# Designing a minibinder against ribose-5-phosphate isomerase

The target is a bacterial ribose-5-phosphate isomerase.

Target sequence: MILYIGADHRGYHLKDKLKAWIQERGHEVVDCGNMMYDSNDDFPDFSFAVADKVAADPGSRGIVICGSGGGVSIAANKVKGIRCAAAVHVADVKHNRQNNDVNVLALSADFTDYDEAKELVEAFIEMEFEGEERCVRRLNKIAKRDR

Starting binder: HLSDDDLDRVRRRFRAYDELFDQIDRLGGVAGNRLAPELYQIEQAYSAGNPEIAEYRQERREARQAARYGNRSGSPPMTEAEIAARIRELRAQQ

Computed backbone of the complex, before any changes:
Amino acid sequence: MILYIGADHRGYHLKDKLKAWIQERGHEVVDCGNMMYDSNDDFPDFSFAVADKVAADPGSRGIVICGSGGGVSIAANKVKGIRCAAAVHVADVKHNRQNNDVNVLALSADFTDYDEAKELVEAFIEMEFEGEERCVRRLNKIAKRDR
Amino acid sequence: HLSDDDLDRVRRRFRAYDELFDQIDRLGGVAGNRLAPELYQIEQAYSAGNPEIAEYRQERREARQAARYGNRSGSPPMTEAEIAARIRELRAQQ
């Protein structure tokens, strides 16, 4: 699976460690930035970069990281075709994959350590959208609001 | 060009950075997400303006990423406060 990953300075360290781990697990990871630590960077730049790649690459998924996870989630969801959810519990990740076809995971570097992040990302990679008719209907309603 | 003495000094400095990154990884929790940026900052500042040091910094970063599981040193674990204090000491030397 191809994963696009991006983070601002607050998520830079967590991104750096997750990249190595994802590659070790046999997935392709594409780093959408920041490529260096820069305390003056802004999270929307990296959230948009990830979201644009995911939207253009069917079957791919994205990971976006900032301090709270909220900002990158807001920015990613402005991109047509993106369903981004922030998560701190594996159960939330599984539910959003299975029922909401979430294609971008938002992580909080303030509240998520490396071991926790690995569990969330593993669940995000492994879980499939179930495709139940009621879930598809709801997603189509959301998609009608996309620009 | 860096002299042999200068290269030895650079290697000693990066050995200290590598040890602290390992200690941050061993510490666990979200503290590492806050502490590692401080090391990135002093590492970048130390490398600034010298391409040979900047190249060595990149080599060390790649080596740390490659050493994923097997090289946790025999050094005693440090607390968050001890790691922070050591970072401040290194910053003051620059």

All structures and binding effects described here are computed, not measured.

## Helix 3 and the target's D16

The first design makes the change Q65R in binder helix 3, where Q65 hydrogen-bonds to target D16. It is predicted to underperform the parent (the best design so far, here the starting binder) by a wide margin. No reliable bound structure emerges. Arginine might seem a natural partner for aspartate, but the binder's R61 already pairs with target D16, and another positive charge may crowd the site.

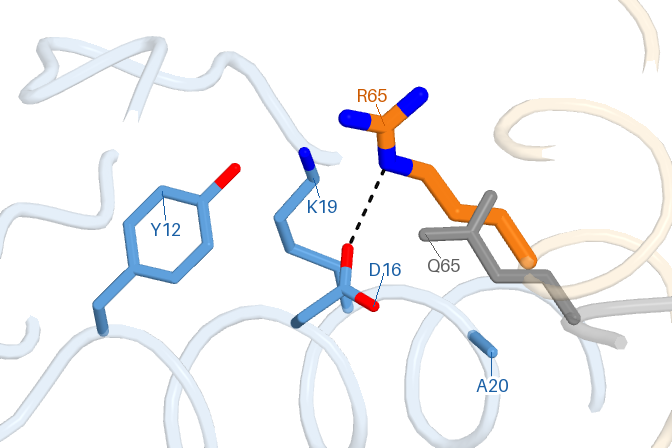
Q65R beside target Y12, D16, K19 and A20, with the old side chain gray, the new one orange and target residues blue. Dashes in these pictures mark polar contacts in a single prediction; a bond that most other predictions lack is treated as absent in the text.

R68Y replaces a helix 3 arginine that only grazes target A20. This binder is predicted to bind more strongly than the parent, and the change is kept. Y68 hydrogen-bonds to target D16 and lies against K17 and A20, while the binder's Y69 gains contact with target W21. A broad ring probably covers this helical surface better than a flexible, charged chain.

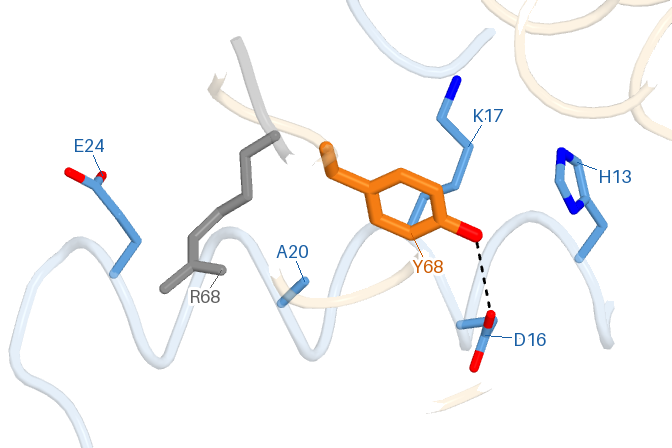
R68Y near target D16, K17 and A20.

R61W changes an arginine that hydrogen-bonds to target Y12 and forms a salt bridge with D16, though it also sits near the like-charged K19. The variant's predicted affinity comes out far behind the parent's. The complex cannot be modelled with confidence. A bulky, rigid indole may simply not fit here.

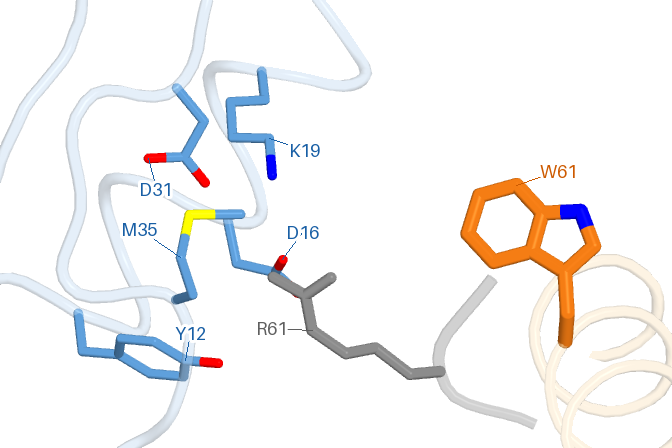
R61W overlaid on the parent's pose, with target Y12, D16 and K19.

## Contacts from all three helices

The next design combines Y40F and Y68D. In helix 2, Y40 rests against target Y12, H13 and Y37 and hydrogen-bonds to H13, while Y68 contacts target D16, K17 and A20. The pair is predicted to underperform the parent badly, with no dependable docking. Phenylalanine lacks the hydrogen-bonding hydroxyl, and aspartate trades a ring for a negative charge near target D16. Either could be responsible.

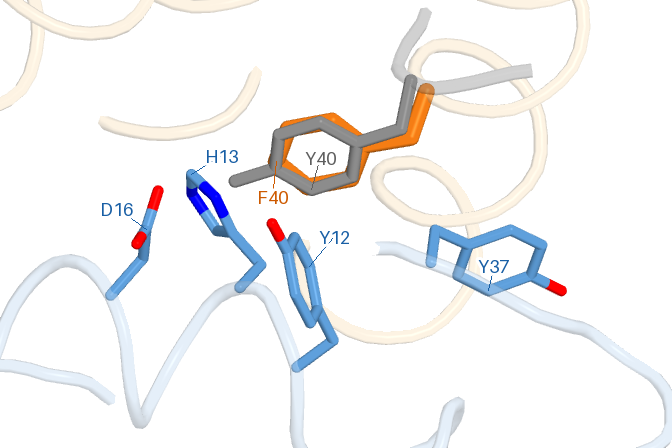
Y40F among target Y12, H13 and Y37.

D25W alters the helix 1 aspartate that lies against target K17 and forms a salt bridge with it. This binder is expected to bind far more weakly than the parent, and its placement becomes uncertain. Tryptophan cancels the charge pairing and adds considerable bulk, both plausible costs.

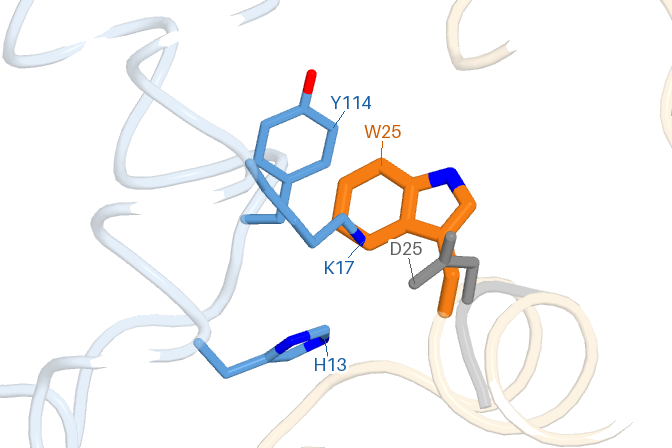
D25W overlaid on the parent's pose, with target H13, K17 and Y114.

Q44K changes a helix 2 glutamine that touches target M36 and hydrogen-bonds to the backbone of target Y37. Its computed affinity falls far behind the parent's, and no convincing complex forms. Lysine can donate hydrogen bonds but cannot accept them, which may matter beside this loop's backbone.

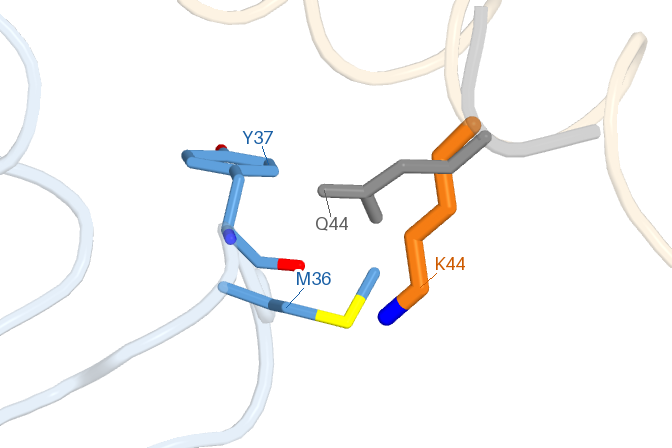
Q44K overlaid on the parent's pose, with target M36 and Y37.

N33D and Y69E arrive together. N33, in helix 2, hydrogen-bonds to the backbone of target A109 and T112. Y69, in the loop after helix 3, lies on target A20, W21 and E24 and hydrogen-bonds to Y114 and the nearby backbone. The design is predicted to underperform the parent severely, leaving no trustworthy pose. Aspartate cannot donate hydrogen bonds as asparagine does, and glutamate brings like charge toward target E24, but the two effects cannot be separated.

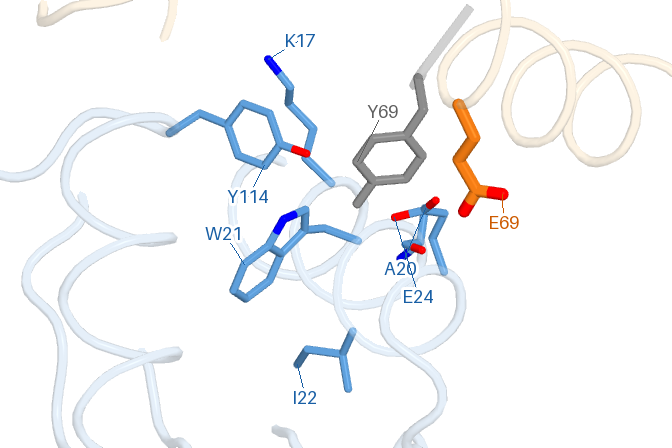
Y69E overlaid on the parent's pose, with target A20, W21, E24 and Y114.

Q41E modifies a helix 2 glutamine resting on target Y37. This binder is predicted to bind more strongly than the parent and takes its place. E41 rests on the same ring, and the binder's Y69 loses a hydrogen bond to the backbone of target W21. These contacts do not explain the gain.

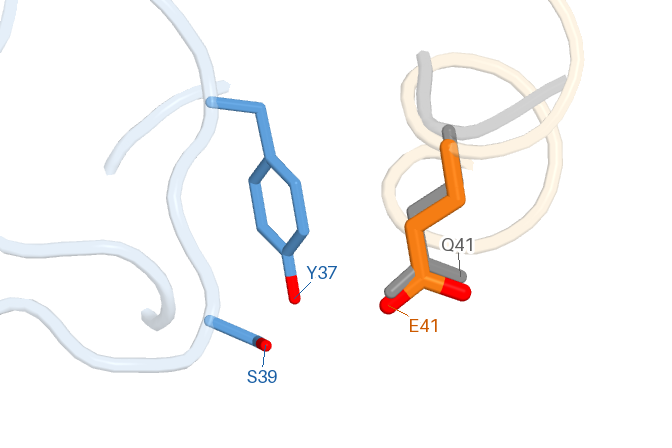
Q41E beside target Y37 and S39.

The following design pairs D25Q with Y69K. In the parent, D25 hydrogen-bonds to target H13 as well as pairing with K17, and Y69 touches target W21 and E24 and hydrogen-bonds to Y114. Predicted affinity comes out far behind, with no clear binding arrangement. Lysine could in principle pair with target E24, but the design gives up both a salt bridge and an aromatic ring, and either loss might dominate.

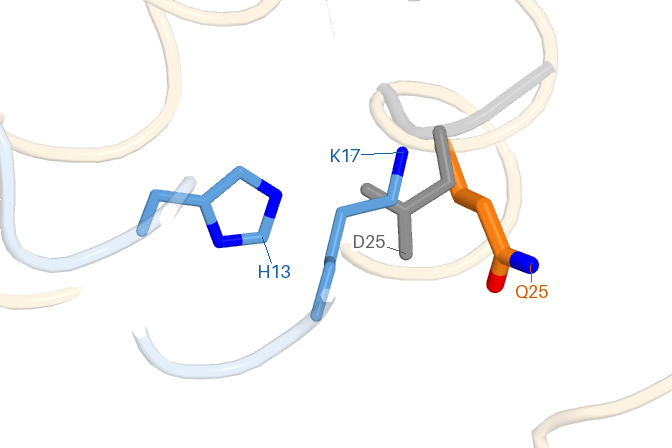
D25Q overlaid on the parent's pose, with target H13 and K17.

## Around the target's Y12, D16 and M36

Next come P37T and R61E. The binder's P37 sits against target Y37. R61 contacts target Y12, the M35 backbone and D16, with the positive K15 and K19 close by. The combination is predicted to outperform the parent, and both changes carry forward.

The binder's T37 keeps the proline's contact. E61 still hydrogen-bonds to target Y12 and now touches M36, although it lies near the like-charged D16. The binder's Q44 shifts from target M36 and Y37 to the S39 backbone, its R57 takes over the vacated contacts, and its Y69 leaves target W21. Relief of repulsion from the target's lysines may help, as may removing a helical proline, but neither change is tested alone.

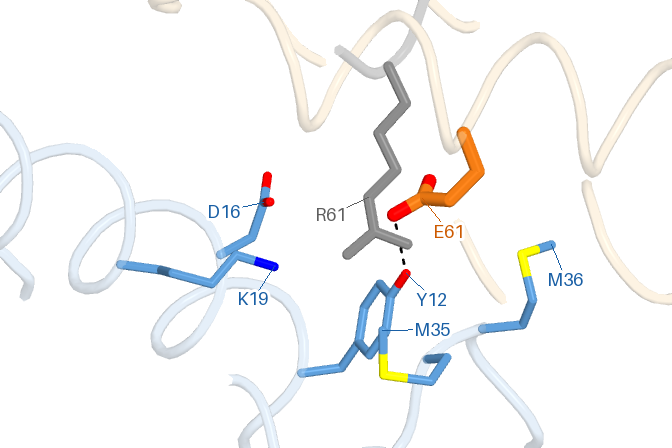
R61E with target Y12, D16, K19 and M36.

Y68F removes the hydroxyl from a tyrosine that, in this parent, leans on target E24. The binder is expected to bind about as strongly as the parent, which stays in place. F68 rests on target A20 instead. The ring therefore seems to matter more than its hydroxyl.

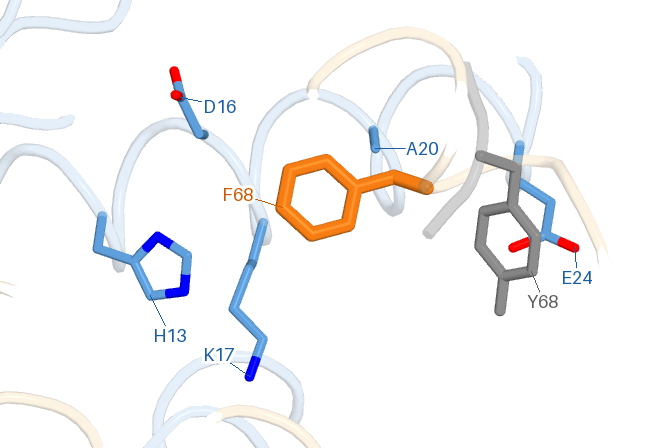
Y68F near target D16, K17, A20 and E24.

E61M replaces the glutamate that hydrogen-bonds to target Y12 and lies against Y12 and M36, near D16. Its predicted affinity comes out behind the parent's. M61 keeps the packing and avoids the like charge, but both it and the binder's Q65 lack hydrogen bonds to target Y12. Nonpolar contact alone is apparently a poor substitute.

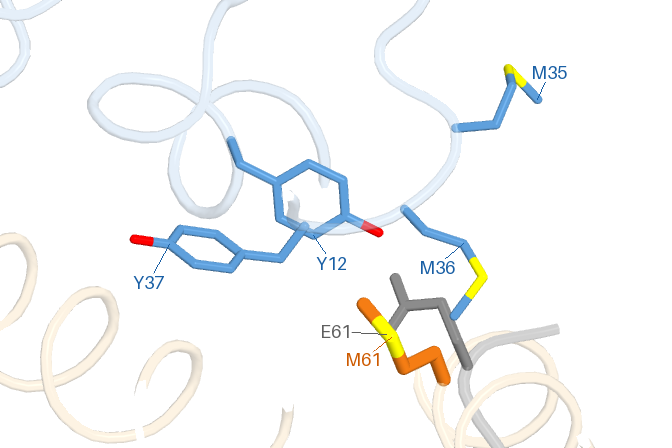
E61M beside target Y12, M35 and M36.

D25E lengthens the acid that engages target H13 and K17, while E61Q neutralizes the one on target Y12 and M36. Together they are predicted to underperform the parent. E25 hardly reaches target K17, and the binder's Y40 loses its hydrogen bond to target H13. Q61 hydrogen-bonds to target Y12 and the M35 backbone but no longer packs closely. The lost salt bridge is a plausible cause, though either change could contribute.

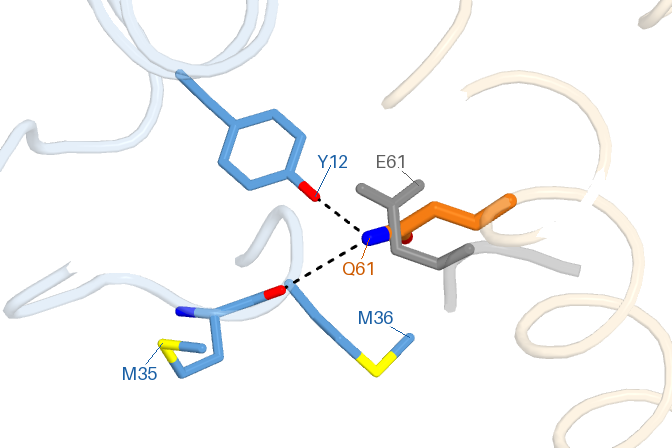
E61Q beside target Y12, M35 and M36.

E61D keeps the charge but shortens the side chain contacting target Y12 and M36. This binder is predicted to bind far more weakly than the parent, and no reliable pose is found. Charge alone is evidently insufficient. Aspartate probably cannot reach target Y12, and it is also less favorable in a helix.

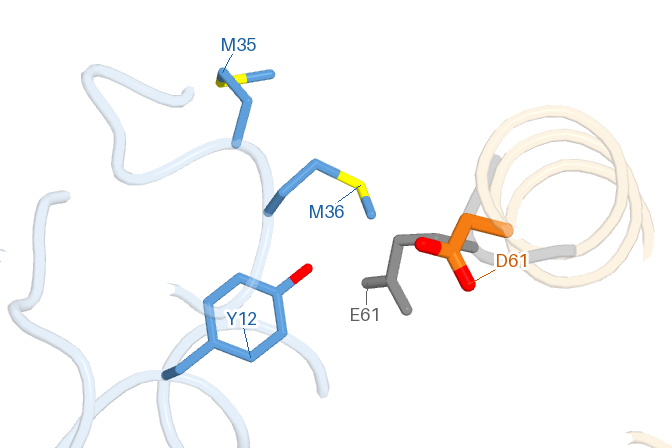
E61D overlaid on the parent's pose, with target Y12, M35 and M36.

## The target's loops and their neighbors

Y40W and Q44R enlarge two helix 2 residues. Y40 nestles among target Y12, H13 and Y37, and Q44 hydrogen-bonds to both the backbone and side chain of target S39. The variant's computed affinity lands far behind the parent's, without a credible complex. Tryptophan may overfill its site, and arginine may repeat lysine's problem at position 44, but this design cannot tell us which.

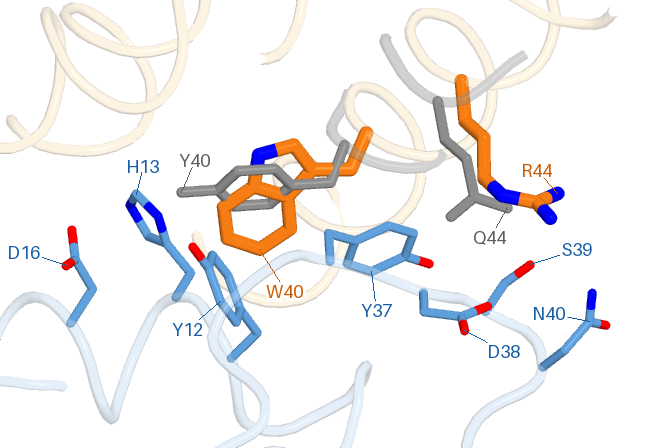
Y40W and Q44R with target Y12, H13, Y37, D38 and S39.

G29N adds a side chain to a binder loop glycine that just brushes target D113. It is predicted to underperform the parent. N29 makes no closer contact, and although the binder's Y68 gains a hydrogen bond to target Y114, nothing at the interface explains the decline. The loop may need glycine's backbone freedom.

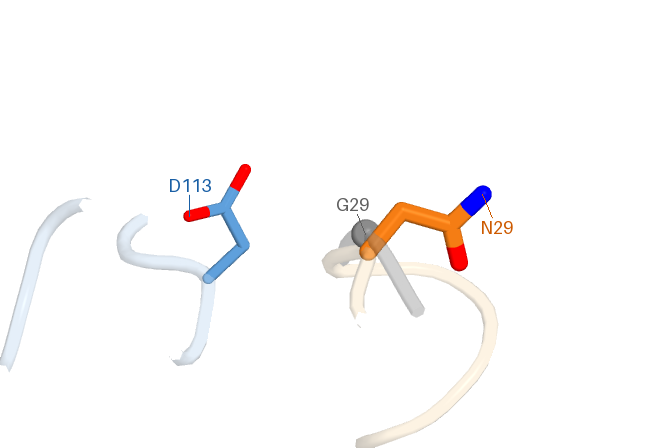
G29N next to target D113.

Q44G and Q58N trim two glutamines, one hydrogen-bonded to target S39 and the other, in helix 3, resting on target M36. This binder is expected to bind more weakly than the parent. G44 makes no lasting contact, N58 scarcely reaches target M36, and the binder's R57 loses its contact there too. Both changes thin the coverage of this target loop, and glycine may also loosen helix 2.

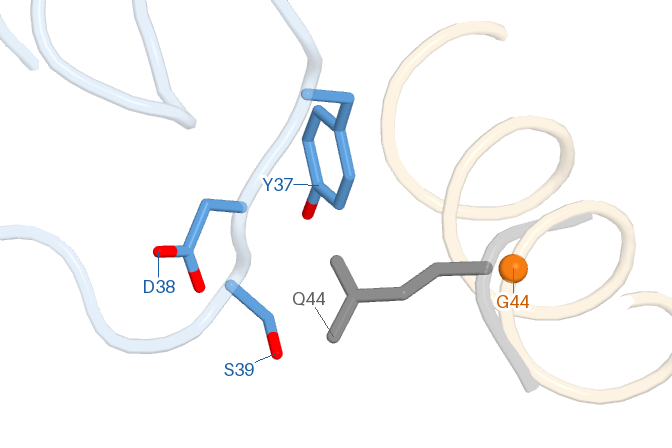
Q44G beside target Y37, D38 and S39.

Another design combines Q44E with Q65R. Q44 hydrogen-bonds to target S39, and Q65 now hydrogen-bonds to target Y12 and lies against D16. The variant's predicted affinity comes out ahead of the parent's, and both changes are kept.

E44 preserves the hydrogen bonds to target S39 and adds contact with target Y37, despite the nearby acidic D38. R65 retains the bond to target Y12 and forms a salt bridge with D16, though K19 is close. The binder's Y68 regains its bond to target D16, while E61 slips off target M36. Q65R fared very poorly on the starting binder, but position 61 has since become glutamate, which probably leaves target D16 free to pair with R65. How much each change contributes remains unknown.

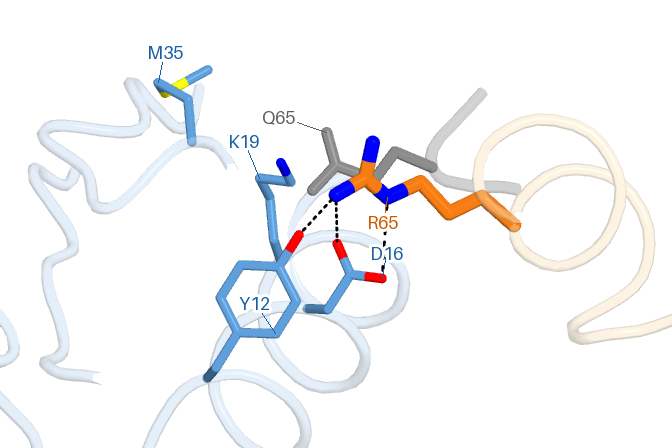
Q65R with target Y12, D16, K19 and M35.

## What this target wants from a binder

The best design overall carries P37T, Q41E, Q44E, R61E, Q65R and R68Y. It is predicted to bind far better than the starting binder, with a confidently modelled interface.

Final binder: HLSDDDLDRVRRRFRAYDELFDQIDRLGGVAGNRLATELYEIEEAYSAGNPEIAEYRQEREEARRAAYYGNRSGSPPMTEAEIAARIRELRAQQ

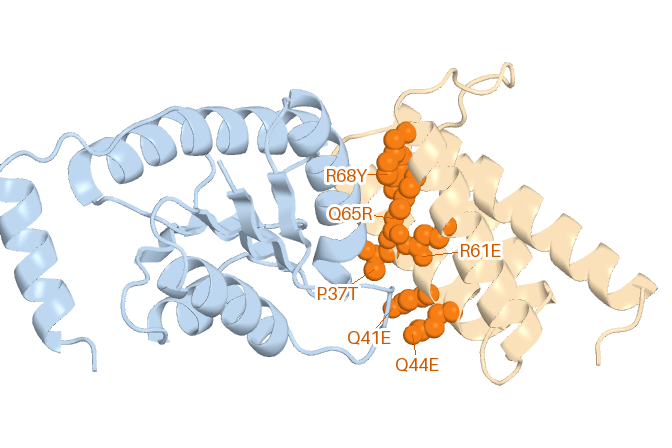
The whole final complex, with the target pale blue, the binder pale orange and side chains that differ from the start as orange spheres.

Along the target helix running from Y12 to E24, the predictions favor a short acid at binder position 25 for target H13 and K17, and an aromatic ring at 68, either tyrosine or phenylalanine. They favor a long, hydrogen-bonding side chain at 61 to reach target Y12, with glutamate in the best design, and arginine at 65 for target D16 in that setting. Binder Y40 and Y69 also carry the interface, although their replacements were only tested alongside other changes.

At the target's M35 to S39 loop, the predictions favor glutamate at binder position 41 and a hydrogen-bond acceptor such as glutamate at 44, with binder T37 and R57 contacting target Y37. Binder V30 and N33 hold the target's A109 to D113 loop. V30 was never varied, and N33 only in combination.

The predictions argue against tryptophan at binder positions 25 and 61, aspartate or methionine at 61, a positive charge at 44, asparagine in place of G29, and arginines at both 61 and 65. Above all, they favor judging each charge together with its neighbors on both sides of the interface.